# Substitutions in a nanobody designed against a Rothia PqqD family protein

The target is a PqqD family protein from Rothia.

Target sequence: MEKQIDPLYLRAEHTAFVYETDLDDSQEGSDKLYLANLLTSELLVLEGSGPVIWDLLDEPKTANTLMTQVAETFEVSVETVEGPVLSFLSSLENQGFVQH

Starting nanobody sequence, numbered consecutively along the chain: EVQLQASGGGLVQAGGSLRLSCAASGRDISYFDVAWFRQAPGKEREFVTAIENFIASKSYTDSVKGRFTISRDNAKNTVYLEMNSLKPEDTAVYYCATALFLPTTNVDDEDEYDYWGQGTQVTVSS

In silico complex, binder last:
């Protein structure tokens, strides 16, 4: 019988990323993060809260841990972030940038 | 707390262009979803466009696609609406609104937006 554990979300293998400020010396007014799936050549650009969540995935975490950390970061309730964070993680997984 | 100031409206001939500004104060708007809504005389307020907070993604109602562009300048804490190829049907009071961080998946639902600016009038003549 396989042991069931809570799934950990992590950045997918073969994902490259770069912050916009690392590409251009004089970018203003944007905190964009460029993601590329090196297997599919898919590109996704994160901004706003997206790069914050990507940074939190520098180590594998459960969805509940991520939601708690996001809620603490933005000083809002976990209830406020639960739906949006789960939807974002699902979108990243569907596009091949996150796995669990 | 976020305060929003919408500006840049005016009178323009059909085919013309305008740029609306939504300047924010109180909080860093880069972490918010920001939307523009409009209300024509005698009609309900309707969704125009939004810029999302997680992904560099923009949504547009069908009638403005290809003509309107939403953008964000985080250094100025301001969101812009570039309106090109304006039509008389675009005549309305335009409102900007923000969600206090992380709205639900329904960006065109005005009830999801916590902070609203005062409107700016756009009038497009024939």
């Amino acid at each position: 019988m396989e042991k069931q554990i809570d799934p950990l979300y992590l950045r997918a293998e073969h994902t490259a990323f770069v912050y916009e400020t690392d590409l251009d010396d004089s970018q203003e007014g944007s905190d964009k993060l460029y993601l590329a799936n090196l297997l599919t050549s898919e590109l996704l650009v994160l901004e706003g809260s997206g790069p914050v969540i990507w940074d939190l995935l520098d180590e594998p975490k459960t969805a509940n841990t991520l939601m708690t950390q996001v809620a603490e970061t933005f000083e809002v309730s976990v209830e406020t972030v639960e739906g949006p964070v789960l939807s974002f993680l699902s979108s990243l997984e569907n596009q091949g940038f996150v796995q669990h | 707390e976020v305060q929003l100031q919408a500006s840049g409206g005016g009178l323009v001939q059909a085919g013309g262009s305008l740029r609306l500004s939504c300047a924010a104060s109180g909080r860093d708007i880069s972490y918010f979803d920001v939307a523009w809504f409009r209300q024509a005389p005698g009609k309900e307020r309707e969704f125009v466009t939004a810029i999302e907070n997680f992904i560099a993604s923009k949504s547009y109602t069908d009638s403005v696609k290809g003509r309107f562009t939403i953008s964000r300048d985080n250094a100025k804490n301001t969101v812009y609406l570039e309106m090109n190829s304006l039509k008389p049907e675009d005549t309305a009071v335009y409102y900007c609104a923000t969600a206090l961080f992380l709205p639900t998946t329904n960006v065109d639902d005005e009830d999801e937006y916590d902070y609203w600016g005062q409107g700016t009038q756009v009038t497009v003549s024939s």

All structures and effects are computed rather than measured, with each effect judged by comparing the modelled interfaces of two designs.

## CDR2 and CDR3

Step 1 introduces p.Asn53Tyr into CDR2 of the starting nanobody, the initial parent sequence. Asn53 pairs its backbone with that of target Gly48 and hydrogen-bonds to the backbone and side chain of target Ser49. The substitution is strongly disfavored by the calculation, so the parent sequence stays. No reliable pose emerges. A bulky ring probably cannot nestle against the start of the target's helix as the compact amide does.

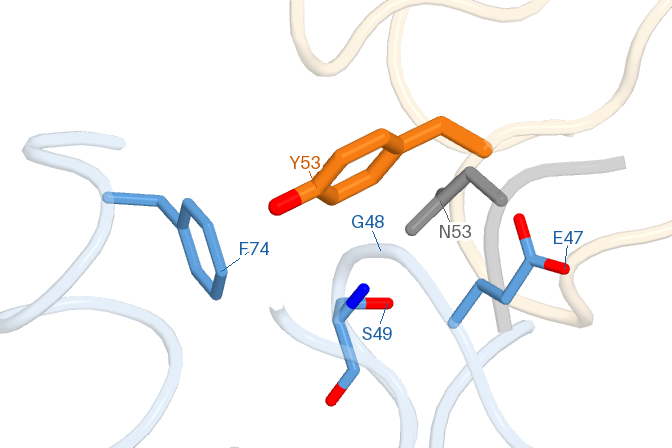
The p.Asn53Tyr site near target Glu47, Gly48, Ser49 and Phe74, with the old side chain gray, the new one orange and target residues blue. Throughout, dashed lines are the polar contacts of just the one model drawn; the description keeps to bonds found in a majority of the models.

Step 2 makes p.Leu102Asn in CDR3, where the leucine only grazes target Pro84. Predicted binding is essentially unchanged, and the substitution is not adopted. Asparagine brushes the same proline, suggesting that this peripheral position has no particular need for a hydrophobic side chain.

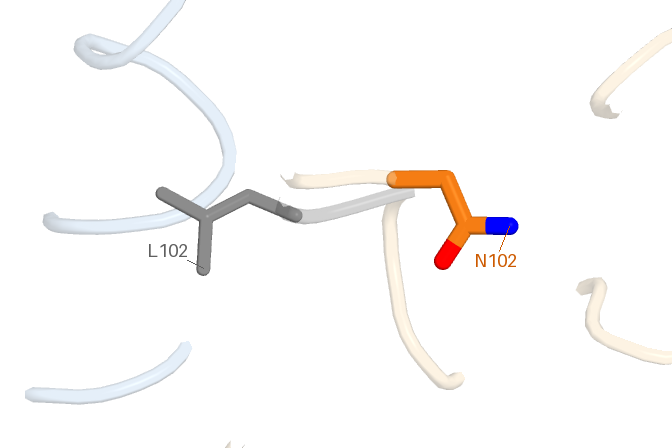
The p.Leu102Asn site, with the old binder laid onto the new pose and no target residue near enough to draw.

Step 3 combines p.Phe54Asp and p.Phe101Val. In CDR2, Phe54 forms a backbone hydrogen bond with target Glu47 and rests against target Ser49, Ile53, Pro84 and Phe88. In CDR3, Phe101 lies on target Ser49, Val70, Phe74 and Val76. The variant is far less likely to bind, by the model, and is discarded. Its placement is uncertain. Putting a charge into one largely nonpolar site and shrinking the side chain in another could each be costly, but this step cannot separate them.

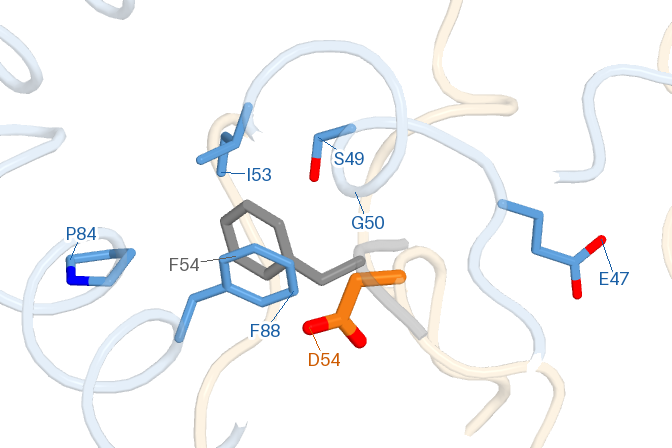
The p.Phe54Asp site with target Glu47, Ser49, Gly50, Ile53, Pro84 and Phe88.

## CDR1 and the neighboring loops

Step 4 pairs p.Arg27Trp with p.Ala56Tyr. Arg27 of CDR1 lightly touches target Phe74, while Ala56 of CDR2 hydrogen-bonds backbone to backbone with target Val45 and sits against target Val45 and Glu47. The predicted effect is negative, and the parent sequence stands. The model finds no dependable arrangement. Tyrosine may crowd the pairing with the target's strand, although the tryptophan could also be responsible.

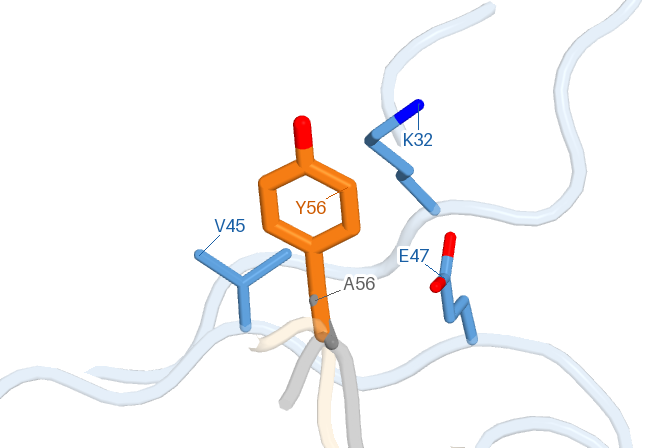
The p.Ala56Tyr site with target Lys32, Val45 and Glu47.

Step 5 makes p.Tyr31Leu in CDR1, replacing a ring that leans on target Gly48 and Phe74. The calculation shows no clear preference, so tyrosine stays. Leucine keeps the contact with target Phe74 but not the one with Gly48. Nonpolar contact with the phenylalanine seems sufficient here, without an aromatic ring or hydroxyl.

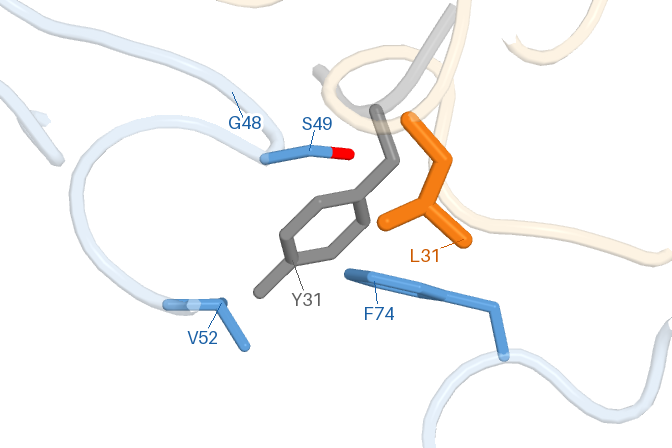
The p.Tyr31Leu site with target Gly48, Ser49, Val52 and Phe74.

Step 6 introduces p.Phe54Tyr, adding a hydroxyl to the ring that sits among target Ser49, Ile53, Pro84 and Phe88. This is predicted to weaken binding and is set aside. No well-defined pose results. The site probably has little room beyond the tip of the ring, or no partner to compensate for burying a polar group.

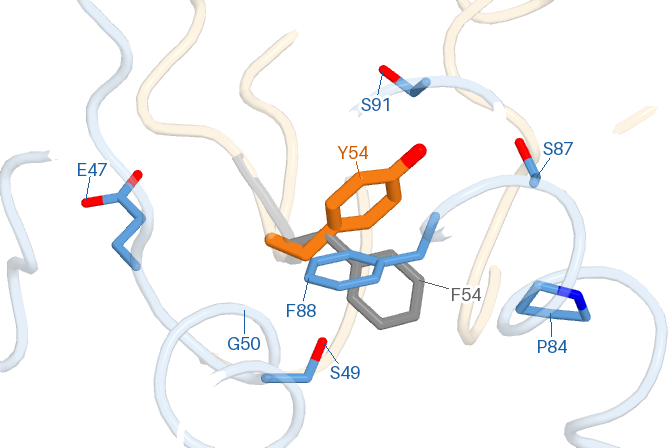
The p.Phe54Tyr site with target Glu47, Ser49, Gly50, Pro84, Ser87, Phe88 and Ser91.

Step 7 makes p.Ser30Thr at a CDR1 position that just reaches target Gly48. The predicted effect is neutral, and the parent sequence is retained. Threonine skims both Asp31 and Gly48 of the target, and such glancing contacts presumably give its extra methyl group little to contribute.

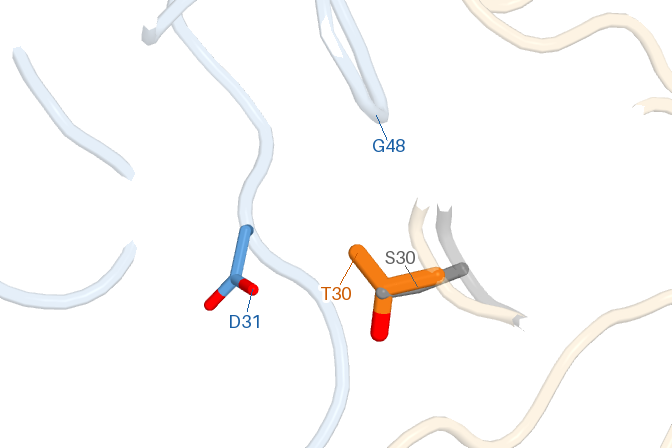
The p.Ser30Thr site with target Asp31 and Gly48.

## The loops facing the target's helices and strand

Step 8 introduces p.Leu102Tyr at the CDR3 position in faint contact with target Pro84. The variant is predicted to bind more weakly and is dropped. It has no trustworthy pose from which to read contacts. Since asparagine is tolerated here, size is the more plausible difficulty, with the ring perhaps crowding the target's helix or reshaping CDR3.

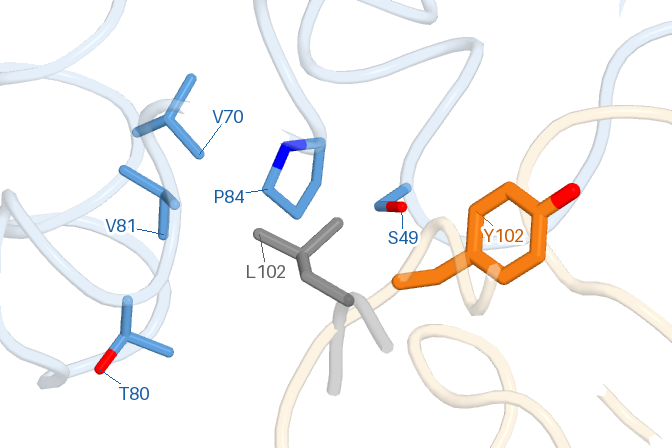
The p.Leu102Tyr site with target Ser49, Val70, Thr80, Val81 and Pro84.

Step 9 makes p.Ala56Arg, where the alanine lies against target Val45 and Glu47 and shares a backbone hydrogen bond with the valine. The calculation disfavors it, and alanine remains. The complex is not confidently placed. Although arginine could in principle pair with the target's glutamate, a long side chain probably interferes with the close approach of the two backbones.

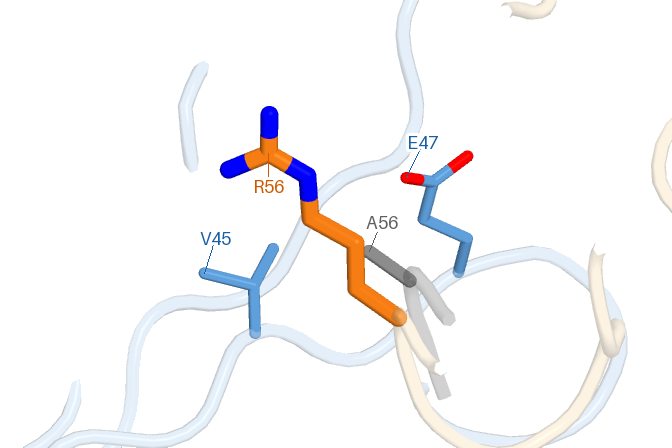
The p.Ala56Arg site with target Val45 and Glu47.

Step 10 combines p.Arg27Thr and p.Phe101Gln. Both original residues meet target Phe74, Arg27 marginally and Phe101 as part of a patch that includes target Ser49, Val70 and Val76. The predicted effect is strongly negative, so neither is kept. No convincing pose is found. A polar amide seems a poor match for this oily patch, but a contribution from position 27 cannot be excluded.

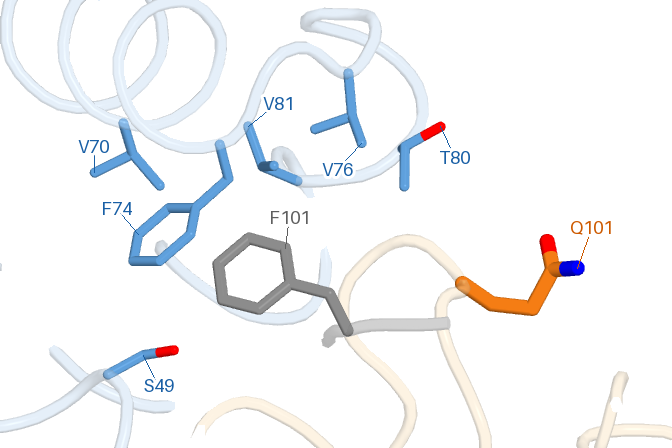
The p.Phe101Gln variant laid onto the earlier design's pose, with target Ser49, Val70, Phe74, Val76, Thr80 and Val81.

Step 11 introduces p.Asn53Leu at the residue that hydrogen-bonds to target Gly48 and Ser49. The nanobody becomes less likely to bind, by the model, and the parent sequence is unchanged. Its position on the target is again unresolved. Leucine is near asparagine in size but has no polar group, so, taken with the tyrosine result, this suggests a preference for a side chain that is both compact and polar.

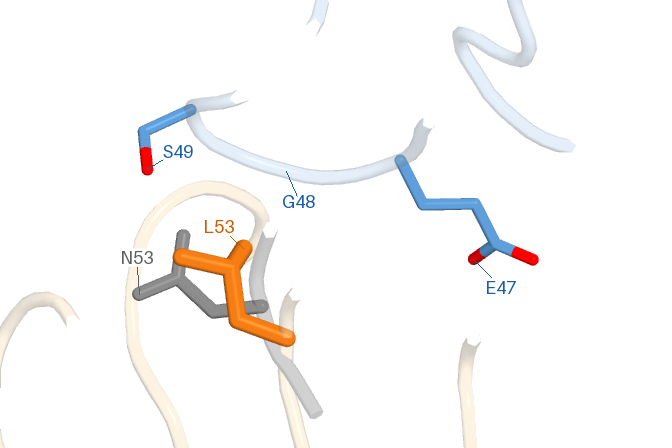
The p.Asn53Leu site with target Glu47, Gly48 and Ser49.

Step 12 makes p.Phe101Val alone, replacing the ring that covers target Ser49, Val70, Phe74 and Val76. Binding is predicted to weaken greatly, and phenylalanine is retained. The variant lacks a reliable pose. Valine is hydrophobic but probably too short to span the patch. This substitution could by itself account for step 3, which therefore says little about aspartate at position 54.

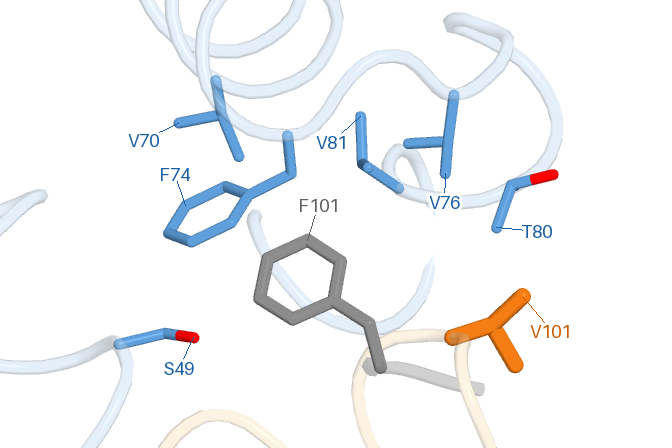
The p.Phe101Val variant laid onto the earlier design's pose, with target Ser49, Val70, Phe74, Val76, Thr80 and Val81.

Step 13 pairs p.Phe54Asn with p.Ala56Tyr. The original residues form backbone hydrogen bonds with target Glu47 and Val45, respectively, and the Phe54 ring reaches target Ile53, Pro84 and Phe88. The pair is disfavored by the calculation and is not carried forward. The model settles on no clear pose. Lost nonpolar packing and crowding at the strand are both plausible causes, and their shares are unknown.

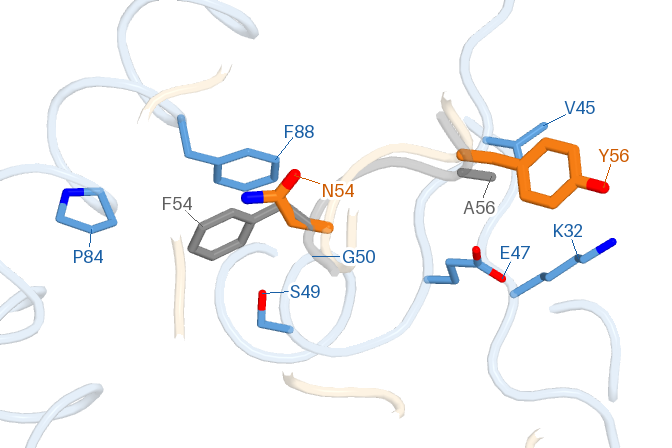
The p.Phe54Asn and p.Ala56Tyr sites with target Lys32, Val45, Glu47, Ser49, Gly50, Pro84 and Phe88.

## CDR1 and CDR2

Step 14 introduces p.Asp33Ala in CDR1, where the aspartate has no consistent contact with the target. The variant is predicted to bind much more tightly and becomes the parent sequence.

Alanine makes no consistent contact either, but other residues shift. Binder Tyr31 now meets target Val52, and binder Leu100 meets target Phe74. Binder Asn53 gives up its hydrogen bonds to the backbones of target Gly48 and Ser49, while its own backbone gains one to Ser49. Binder Ile55 loses contact with target Leu44. The effect appears indirect: removing the carboxylate may let the loops settle differently, or ease repulsion from an acidic target.

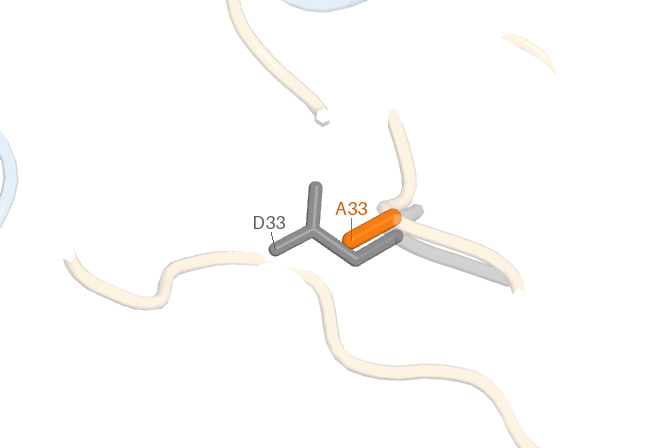
The p.Asp33Ala site, with no target residue near enough to draw.

Step 15 adds p.Ser30Lys and p.Lys58Thr to this parent sequence. Ser30 grazes target Gly48, and Lys58 of CDR2 has no lasting contact with the target. Together they are predicted to strengthen binding, and both pass into the new parent sequence. Lys30 lightly touches target Asp31 and Gly48, while Thr58 remains out of steady contact. Attraction between the new lysine and the target's aspartate is possible, but no salt bridge is seen. The contacts do not explain the gain, and neither substitution can be credited alone.

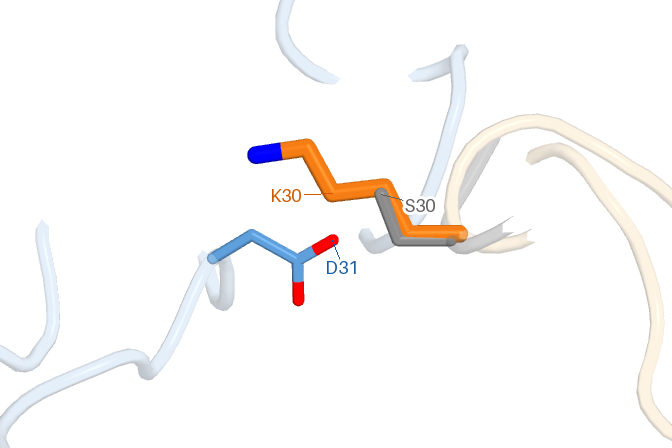
The p.Ser30Lys site with target Asp31.

Step 16 combines p.Phe54Gly and p.Ala56Gly. In the parent sequence, Phe54 fits against target Ser49, Gly50, Ile53, Pro84 and Phe88, and Ala56 against target Val45 and Glu47, each also pairing with the target's backbone. The variant is much less likely to bind, by the model, and is discarded.

Gly54 keeps the backbone hydrogen bond to target Glu47 but none of the ring's packing. Gly56 loses the bond to target Val45 and only skims Glu47. Elsewhere, binder Lys30 settles against target Asp31, binder Leu100 reaches target Val76, and binder Asn53 bonds to target Ser49 through its side chain instead of its backbone. These adjustments apparently cannot offset an emptied hydrophobic site and a probably more flexible loop.

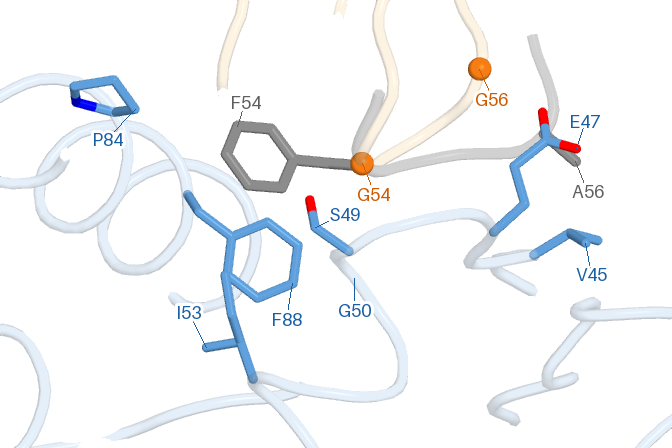
The p.Phe54Gly and p.Ala56Gly sites with target Val45, Glu47, Ser49, Gly50, Ile53, Pro84 and Phe88.

Step 17 pairs p.Phe32Asp with p.Ile55Asn. Phe32 of CDR1 has no regular target contact, whereas Ile55 of CDR2 rests on target Leu44 in the parent sequence. The predicted effect is negative, so neither is adopted.

Asp32 also makes no regular contact, and Asn55 lies against target Leu46 and forms a backbone hydrogen bond with target Glu47. Binder Phe54 gains a backbone bond with target Gly50, and binder Phe101 touches target Ser49. However, binder Arg27 loses a hydrogen bond to the backbone of target Phe74, and binder Ala56 no longer packs against target Glu47. New hydrogen bonds thus need not improve a design. Either the loss of nonpolar contact at position 55 or a disturbance of CDR1 by the aspartate may outweigh them.

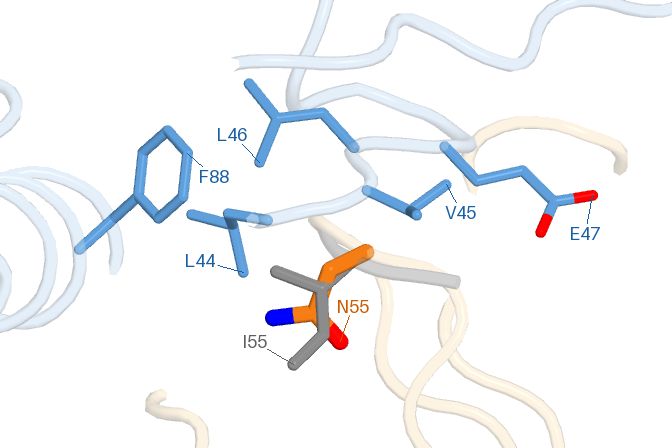
The p.Ile55Asn site with target Leu44, Val45, Leu46, Glu47 and Phe88.

## The whole interface

The best design is that of step 15, carrying p.Ser30Lys, p.Asp33Ala and p.Lys58Thr. It is strongly favored over the starting nanobody by the calculation, although its predicted interface is only moderately confident.

Final nanobody sequence: EVQLQASGGGLVQAGGSLRLSCAASGRDIKYFAVAWFRQAPGKEREFVTAIENFIASTSYTDSVKGRFTISRDNAKNTVYLEMNSLKPEDTAVYYCATALFLPTTNVDDEDEYDYWGQGTQVTVSS

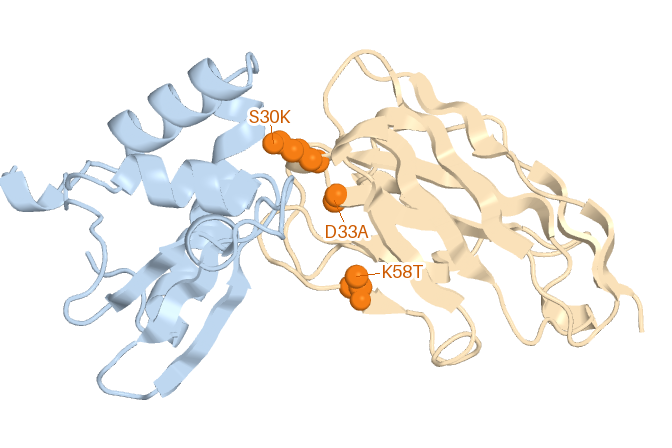
The whole final complex, with the target pale blue, the binder pale orange and side chains that differ from the start as orange spheres.

The predictions favor a binder that places phenylalanines in two largely nonpolar sites. Binder Phe54 occupies the one lined by target Gly50, Ile53, Pro84 and Phe88, where even tyrosine is disfavored. Binder Phe101 covers target Val70, Phe74, Val81, Pro84 and Val85, and valine is a poor replacement. Binder Tyr31 and Leu100 add packing on target Phe74, and leucine serves about as well at position 31.

Alongside these sites, the model favors close backbone pairing of CDR2 with target Val45, Glu47 and Ser49, with a compact polar residue at binder position 53 and a small one, alanine, at 56. Binder Ile55 covers target Leu44. A salt bridge from framework Arg72 to target Glu47 and a hydrogen bond from binder Arg27 to the backbone of target Phe74 also appear, though neither is tested in isolation.

The predicted gains come from residues with little or no direct contact: alanine in place of aspartate at binder position 33, and Lys30 together with Thr58. The calculations argue for keeping these, and against shrinking either contacting phenylalanine or making it more polar, putting leucine or tyrosine at position 53, or adding bulk at positions 56 and 102.